Client: The target is peptidyl-tRNA hydrolase from Delphacidae: MASPIIQYVLLRKDLQKKYKYSMGTVIAQVCQACLAANERFKTKPETVQYLKNYQSMPRVILQVDDEKALQQAEELLKSNNLDYHVWVEHPEVQTSIALRPYSESNVEEYMICFKLYK

The starting design is a 72-residue minibinder: GVLSASDVEILAEMAAYFYVFAGIPLEIILATIKQVVRIVKNAPEMDEEDEKTFFKFFDEHLEEGKKRKAAQ

A model of the two together, with the target as the first chain:
Amino acid sequence: MASPIIQYVLLRKDLQKKYKYSMGTVIAQVCQACLAANERFKTKPETVQYLKNYQSMPRVILQVDDEKALQQAEELLKSNNLDYHVWVEHPEVQTSIALRPYSESNVEEYMICFKLYK
Amino acid sequence: GVLSASDVEILAEMAAYFYVFAGIPLEIILATIKQVVRIVKNAPEMDEEDEKTFFKFFDEHLEEGKKRKAAQ
């Protein structure tokens, strides 16, 4: 069976407490990272396929505790040559990382260490 | 609604920005917002009231975005 194409997101858990972000602002961090990653990698075949069926754009949102944990997650992605976009909220807050769309089977081994965002 | 009016405006402003400046189709932006709201809130999607509020703010921010783009 073909593995589904999924967009994974890493989202800081501390944004509301640390920066007093509203729920809408937190949601915006995820959306912005995803939209930017899709634009940055729009010529990749998996991105083309993923956006073709926009009614079913599956996503998995994972949590990291804080900025240090987000930076460690970026290093994991970089060291494994994965394509991603880090969203930076004004003025200099790194809030989230969206991978480009990938076949789940190709990236899930790197995502196992993260908890689902709650 | 599922979201406060101020949260809906935040999302509508973001949507207008990506629509105007990145040229992303609105249906993709809206589908993204609806899904992320569902996942992050762990709750039902935006309801009819939220959508009406969203498009009210989107239209306002769209006009502002068009003016800014024309000034570039």
């Amino acid at each position: 069976m073909a593995s589904p194409i999924i967009q994974y997101v890493l989202l800081r858990k501390d944004l509301q407490k640390k920066y007093k972000y509203s729920m809408g602002t937190v949601i915006a961090q995820v959306c912005q990272a995803c939209l930017a990653a899709n634009e940055r990698f729009k010529t990749k075949p998996e991105t083309v396929q993923y956006l073709k069926n926009y009614q079913s754009m599956p996503r998995v949102i994972l949590q990291v505790d804080d900025e240090k944990a987000l930076q460690q997650a970026e290093e994991l992605l970089k060291s494994n040559n994965l394509d991603y976009h880090v969203w930076v909220e004004h003025p200099e807050v790194q809030t989230s990382i969206a991978l480009r769309p990938y076949s789940e089977s190709n990236v899930e081994e790197y995502m196992i260490c993260f908890k689902l965002y709650k | 609604g599922v979201l406060s009016a101020s949260d809906v405006e935040i999302l509508a402003e973001m949507a207008a920005y990506f629509y105007v400046f990145a040229g992303i189709p609105l249906e993709i932006i809206l589908a993204t917002i609806k899904q992320v709201v569902r996942i992050v809130k762990n709750a039902p999607e935006m309801d009819e009231e939220d959508e009406k509020t969203f498009f009210k703010f989107f239209d306002e921010h769209l006009e502002e975005g068009k003016k800014r783009k024309a000034a570039q």

Consultant: Every structure discussed here is computed, and every gain, loss or tie in binding is an estimate rather than a measurement.

Client: Does the binder's D7N, E27L mutant retain less affinity for the target than its parent, the starting design?

Consultant: Yes, it is predicted to retain far less. In the parent, D7 on helix 1 hydrogen-bonds to target S22 and the backbone of G24, while E27 on helix 2 rests against target Y54. The mutant cannot be placed reliably on the target. Losing the charge at position 7 may weaken those bonds, but either substitution could be responsible. The parent stays.

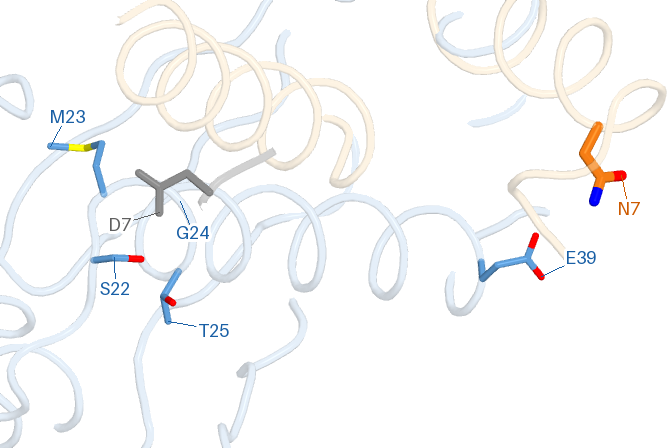
D7N near target S22, G24 and T25, overlaid on the parent's pose, with the old side chain gray, the new one orange and target residues blue. In every panel, a dashed line is a polar contact in that particular model; the text goes by what most predictions agree on, which may be fewer bonds.

Client: What is the expected outcome of Q35N?

Consultant: Likely comparable to the parent, so it is not kept. Q35 on helix 2 lies against target R59 and hydrogen-bonds to both it and the backbone of M57. The shorter asparagine keeps only the bond to R59. Elsewhere, binder I39 reaches that arginine and binder K41 leaves target M23.

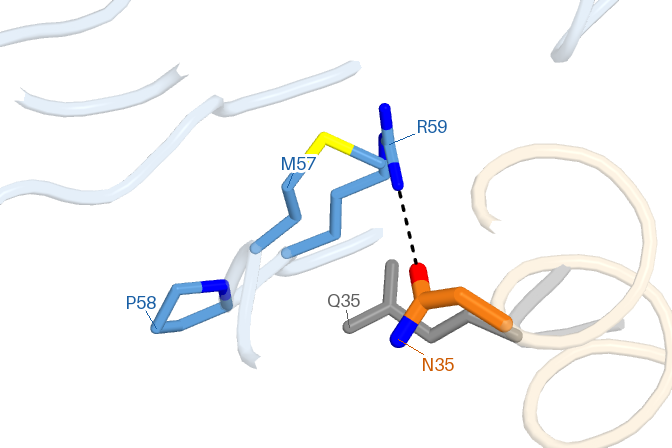
Q35N beside target M57, P58 and R59.

Client: My colleague thinks the K41L mutant binds more poorly than the parent. Is that so?

Consultant: No, it is predicted to bind more strongly. K41 on helix 2 touches target M23, and leucine holds that contact while also reaching target I27. Both are nonpolar, so they probably suit a hydrocarbon side chain better than one with a charged tip. This mutant becomes the parent.

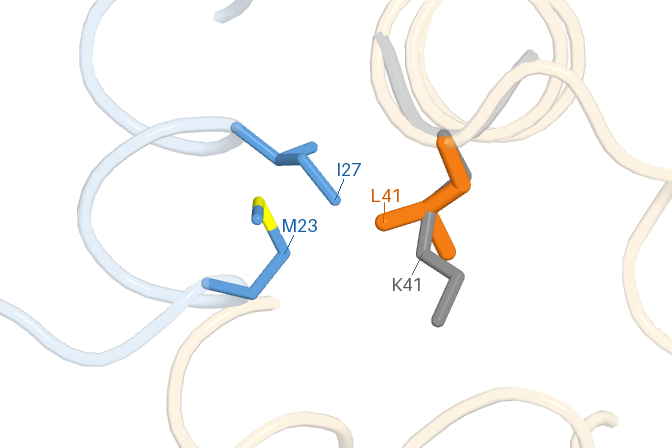
K41L beside target M23 and I27.

Client: On this new parent, Q35N would impair recognition. True?

Consultant: Not true; predicted recognition stays steady. Asparagine again keeps the bond to target R59 and gives up the one to the M57 backbone, which therefore seems dispensable. Binder I28 also slips away from target L51. The parent is unchanged.

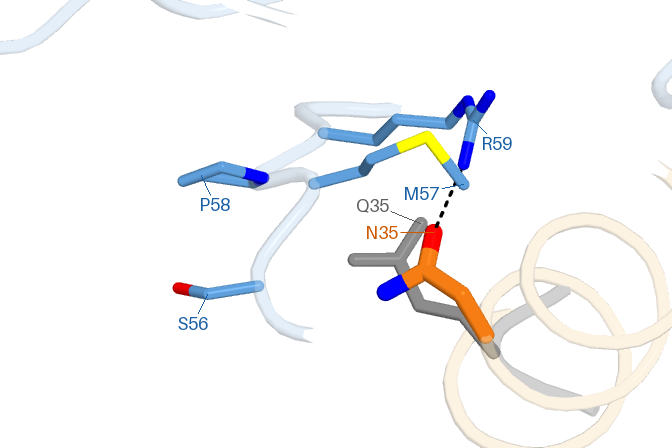
Q35N near target S56, M57, P58 and R59.

Client: Does the E27M, L41H mutant retain less affinity than the parent?

Consultant: Yes, far less by prediction, and it is dropped. It replaces the glutamate beside target Y54 and the leucine against target M23 and I27, and no dependable bound arrangement emerges. Histidine may be too polar for that patch. This is also the second collapse involving a nonpolar residue at binder position 27, but each comes with another substitution, so the cause remains open.

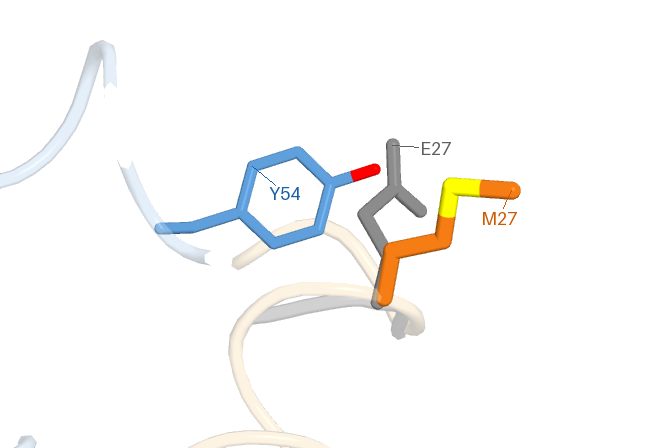
E27M beside target Y54, overlaid on the parent's pose.

Client: What should I expect from F18N?

Consultant: Binding is likely comparable, and the parent stays. F18 on helix 1 lies against target Q32, L35 and W87. Asparagine loses the tryptophan, still touches L35 and hydrogen-bonds to Q32, while binder I33 leaves target C31. The new bond may make up for the lost aromatic surface.

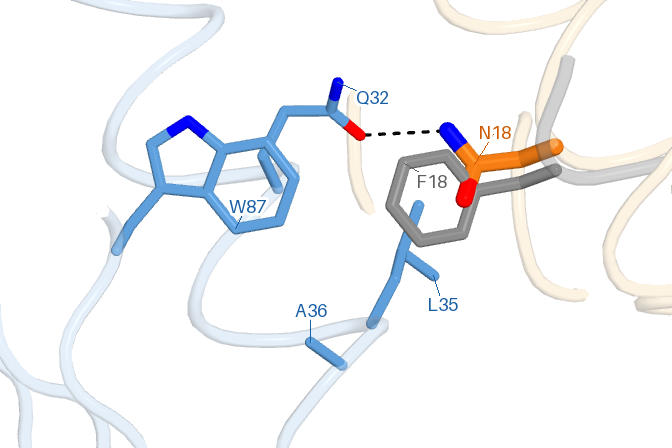
F18N among target Q32, L35, A36 and W87.

Client: Is my colleague right that E27K weakens binding?

Consultant: No, modelled binding is comparable, so it is not adopted. Lysine rests against target Y54 just as glutamate does. Since reversing the charge makes little difference, the contact probably depends on the side chain's carbon stem rather than on a negative tip.

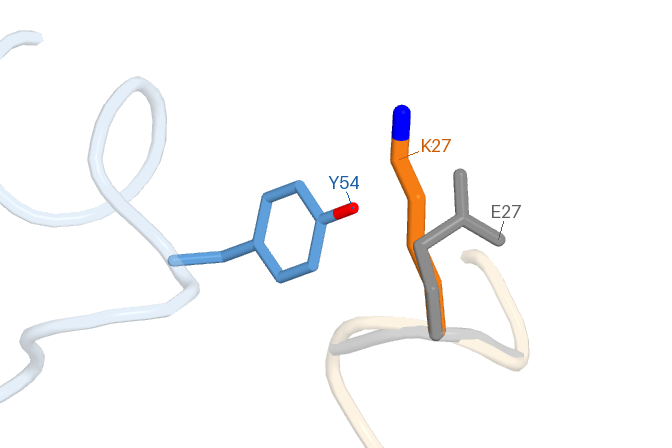
E27K beside target Y54.

Client: T32I would impair recognition. True?

Consultant: Not true; computed recognition holds steady. T32 on helix 2 touches target C31, L35 and R59, and hydrogen-bonds to the arginine. Isoleucine has no hydroxyl for that bond, but keeps those neighbours and adds target M57, while binder I28 loses target L51. Extra nonpolar contact seems to offset the losses, and the parent remains.

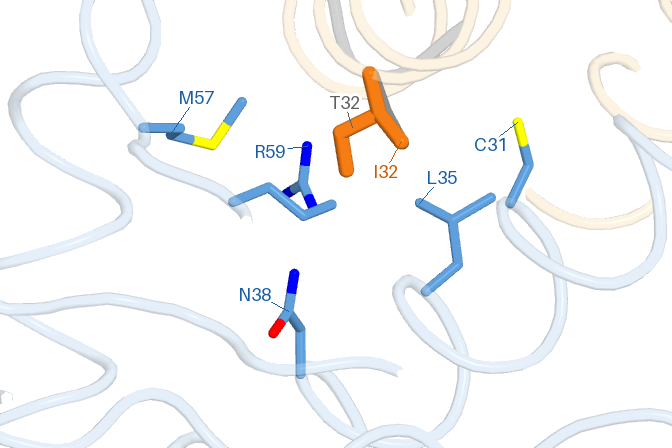
T32I among target C31, L35, M57 and R59.

Client: Does F18N combined with A31S retain less affinity?

Consultant: No, it is predicted to retain about the same. N18 again trades target W87 for a bond to Q32, and binder I33 loses target C31. On helix 2, A31 only grazes target Y54 and M57, whereas serine bonds to the Y54 backbone. Binder Q35 also gains a bond to the backbone of target S56. These bonds may simply replace ones made with water. Neither substitution is kept.

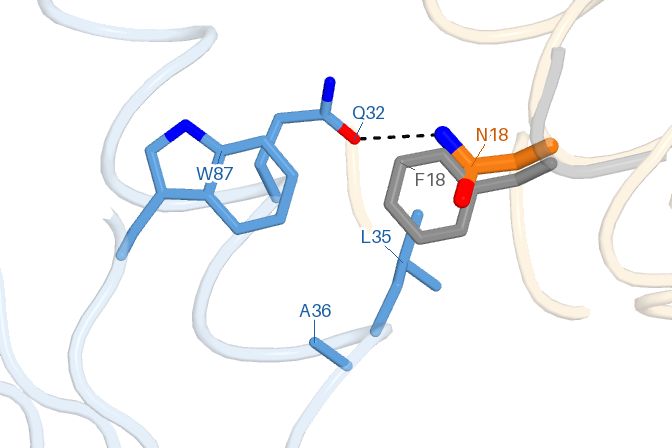
F18N, from the double mutant, near target Q32, L35 and W87.

Client: What is the outlook for T32L?

Consultant: Likely comparable to the parent, which stays. Leucine gives up the hydrogen bond to target R59, still touches C31, L35 and R59, and reaches C34. Binder I28 and I33 lose target L51 and C31, respectively. As with isoleucine, there seems to be room for a larger side chain, but no net reward.

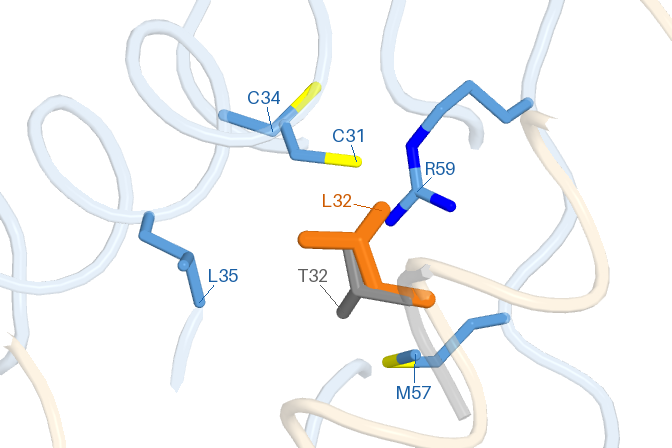
T32L among target C31, C34, L35 and R59.

Client: My colleague expects A31S with Q35N to bind more poorly. Does it?

Consultant: No, predicted binding is comparable. S31 turns a glancing contact into a hydrogen bond with the backbone of target Y54, while N35 keeps the bond to target R59 and drops the one to M57. One backbone bond effectively replaces another along this target loop, and the pair is not retained.

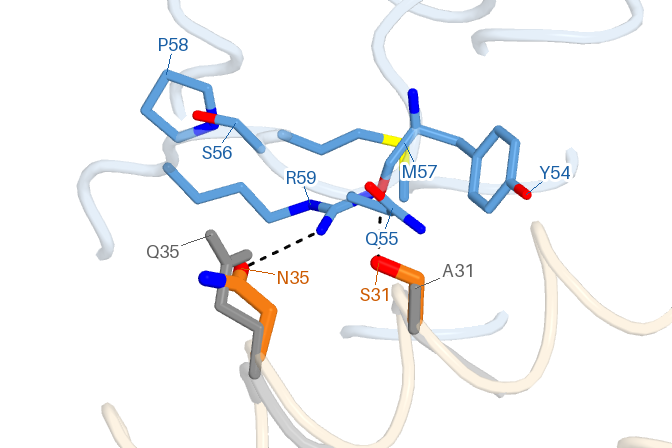
A31S and Q35N near target Y54, M57 and R59.

Client: A31G would impair recognition. True?

Consultant: Not true; it stays steady in the prediction. Alanine brushes target Y54 and M57, glycine brushes only M57, and binder T32 loses target L35. Glycine tends to destabilize helices, yet no clear cost appears, and the methyl group evidently contributes little. The parent stays.

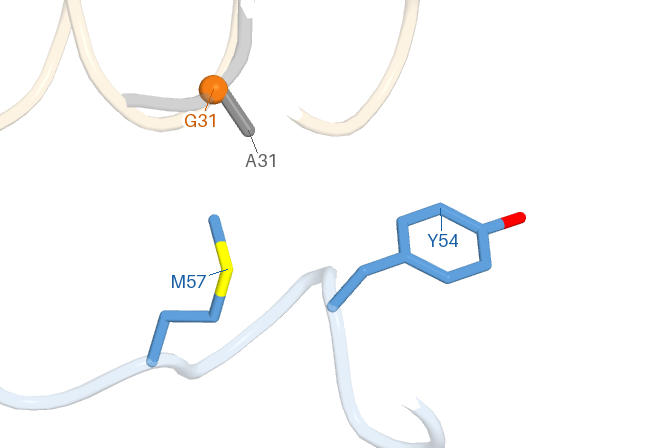
A31G beside target Y54 and M57.

Client: Does the M14E mutant retain less affinity?

Consultant: Yes, it is predicted to retain less, and it is discarded. M14 on helix 1 lies across target A28, C31 and Q32. Glutamate keeps A28 and Q32 but loses the cysteine. It probably also pays to shed water from its charge, with no positive partner among those residues.

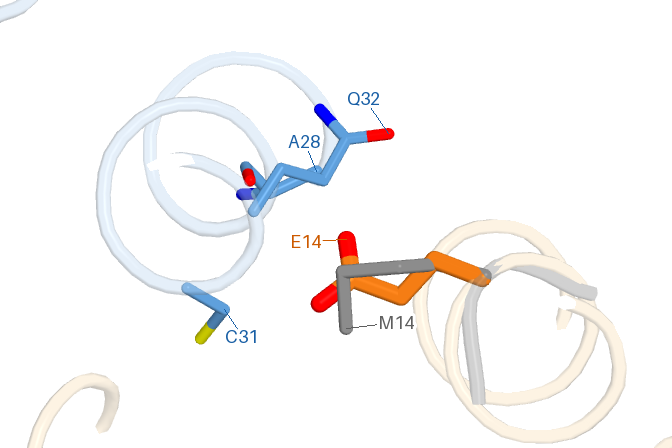
M14E beside target A28, C31 and Q32.

Client: What is the expected outcome of A43G with P44E?

Consultant: Likely improved relative to the parent. Both positions sit in the loop after helix 2, and neither touches the target consistently before or after. Binder L41 even loses target I27, so the contacts do not explain the gain. A more flexible loop might let the helices settle better, but that is conjecture, and neither substitution can be credited alone. Both carry forward into the new parent.

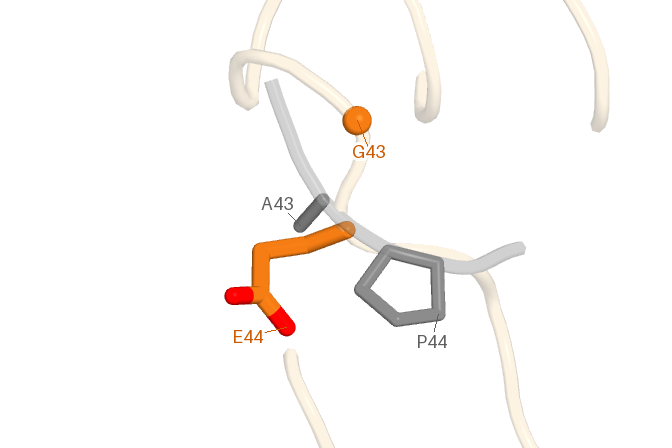
A43G and P44E, with no target residue close enough to be drawn.

Client: Does Q35S with F55R bind more poorly, as my colleague suspects?

Consultant: No, computed binding is comparable, so the parent stands. Serine keeps a hydrogen bond to target R59 but not to the M57 backbone, and binder V36 takes over from T32 in touching the arginine. Position 55 on helix 3 has no lasting target contact as either phenylalanine or arginine.

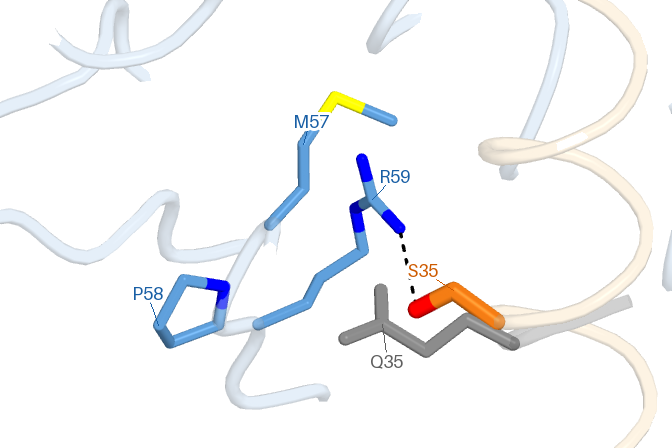
Q35S beside target M57, P58 and R59.

Client: I10L with I33L would impair recognition. True?

Consultant: Not true; recognition is expected to stay steady. I10 on helix 1 skims target S22, G24, T25 and A28, while leucine settles against T25. Position 33 on helix 2 touches target C31 either way, and binder L41 regains target I27. The swaps alter shape but preserve nonpolar character, which may be why they matter so little. Neither is kept.

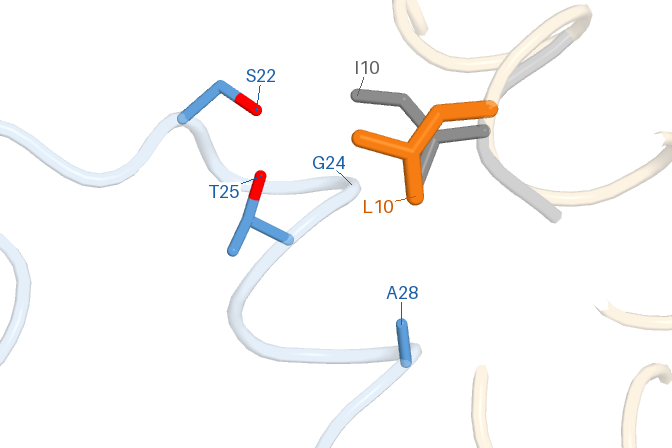
I10L near target S22, G24, T25 and A28.

Client: Does A31I retain less affinity than the parent?

Consultant: No, the predicted affinity is about the same. Isoleucine turns alanine's light touch into fuller contact with target Y54, Q55 and M57, while binder T32 loses target L35. With glycine and serine also tolerated, position 31 looks like a permissive edge of the interface. The parent stays.

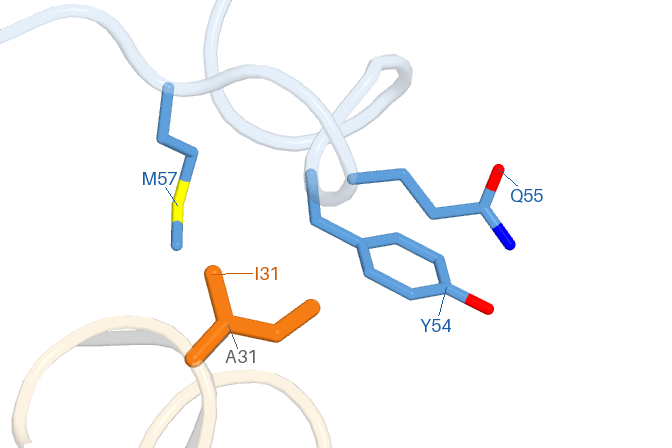
A31I beside target Y54, Q55 and M57.

Client: What is expected of L11I?

Consultant: Likely comparable binding, so it is not adopted. L11 on helix 1 covers target I27 and A28, and isoleucine shifts to G24 and I27. Binder M14 loses target A28, and binder I33 loses target C31. This patch apparently accepts either branched hydrocarbon despite the rearrangement.

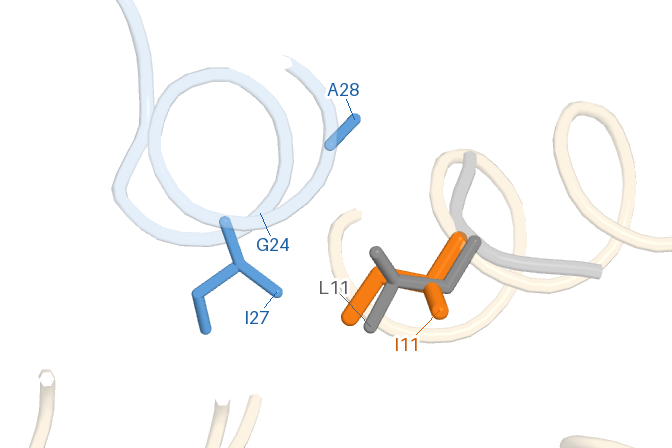
L11I beside target G24, I27 and A28.

Client: My colleague thinks I28L with Q35E binds more poorly. Is that right?

Consultant: No, binding is predicted to be comparable, and the parent stays. On helix 2, leucine keeps I28's contacts with target L51 and Y54 and adds M57. E35 loses glutamine's hydrogen bonds and only grazes target M57 and R59, forming no salt bridge despite the arginine's opposite charge. A gain at one position could be masking a loss at the other.

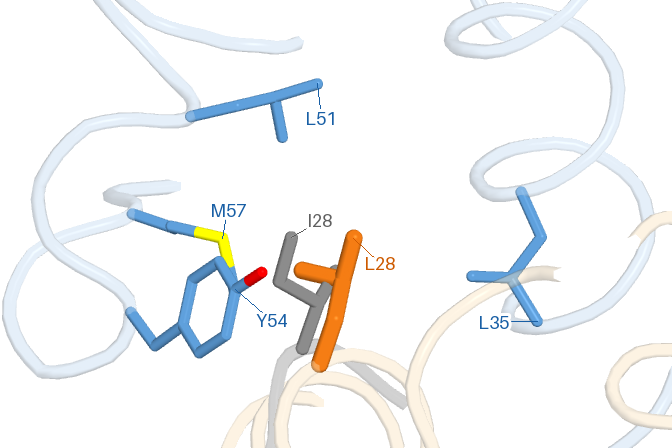
I28L among target L35, L51, Y54 and M57.

Client: Which design is best overall?

Consultant: The one carrying K41L, A43G and P44E. It has a confidently modelled interface and is predicted to bind far better than the starting design: GVLSASDVEILAEMAAYFYVFAGIPLEIILATIKQVVRIVLNGEEMDEEDEKTFFKFFDEHLEEGKKRKAAQ

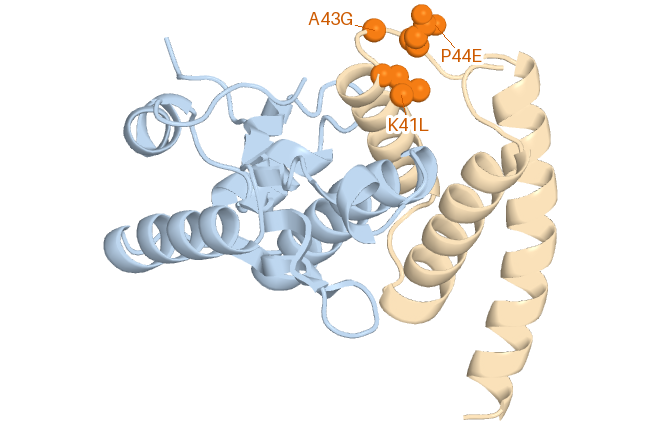
The final complex, with the target pale blue, the binder pale orange and the side chains that differ from the start as orange spheres.

Client: What does this target want from a binder?

Consultant: The predictions favor nonpolar cover over the target helix running from M23 to L35. Binder L11, M14, I24, I29, I33, V36, V37 and V40 supply it, flanked by I28 against target L51 and Y54, and I39 against target I61. Single substitutions support leucine over lysine at binder position 41, facing target M23, and methionine over glutamate at position 14. Away from the interface, the G43 and E44 pair is favored.

Binder position 18 accepts phenylalanine or asparagine, 27 either charge, 31 several sizes, 32 threonine or a branched hydrocarbon, and 35 several polar side chains near target R59. Extra contacts at these positions bring no clear predicted gain.

The predictions argue against an acidic residue at position 14, and strongly against D7N with E27L or E27M with L41H. Since those pairs are never separated, the cautious choice is to keep D7 bonded to target S22 and G24, a charged residue at 27 and leucine at 41.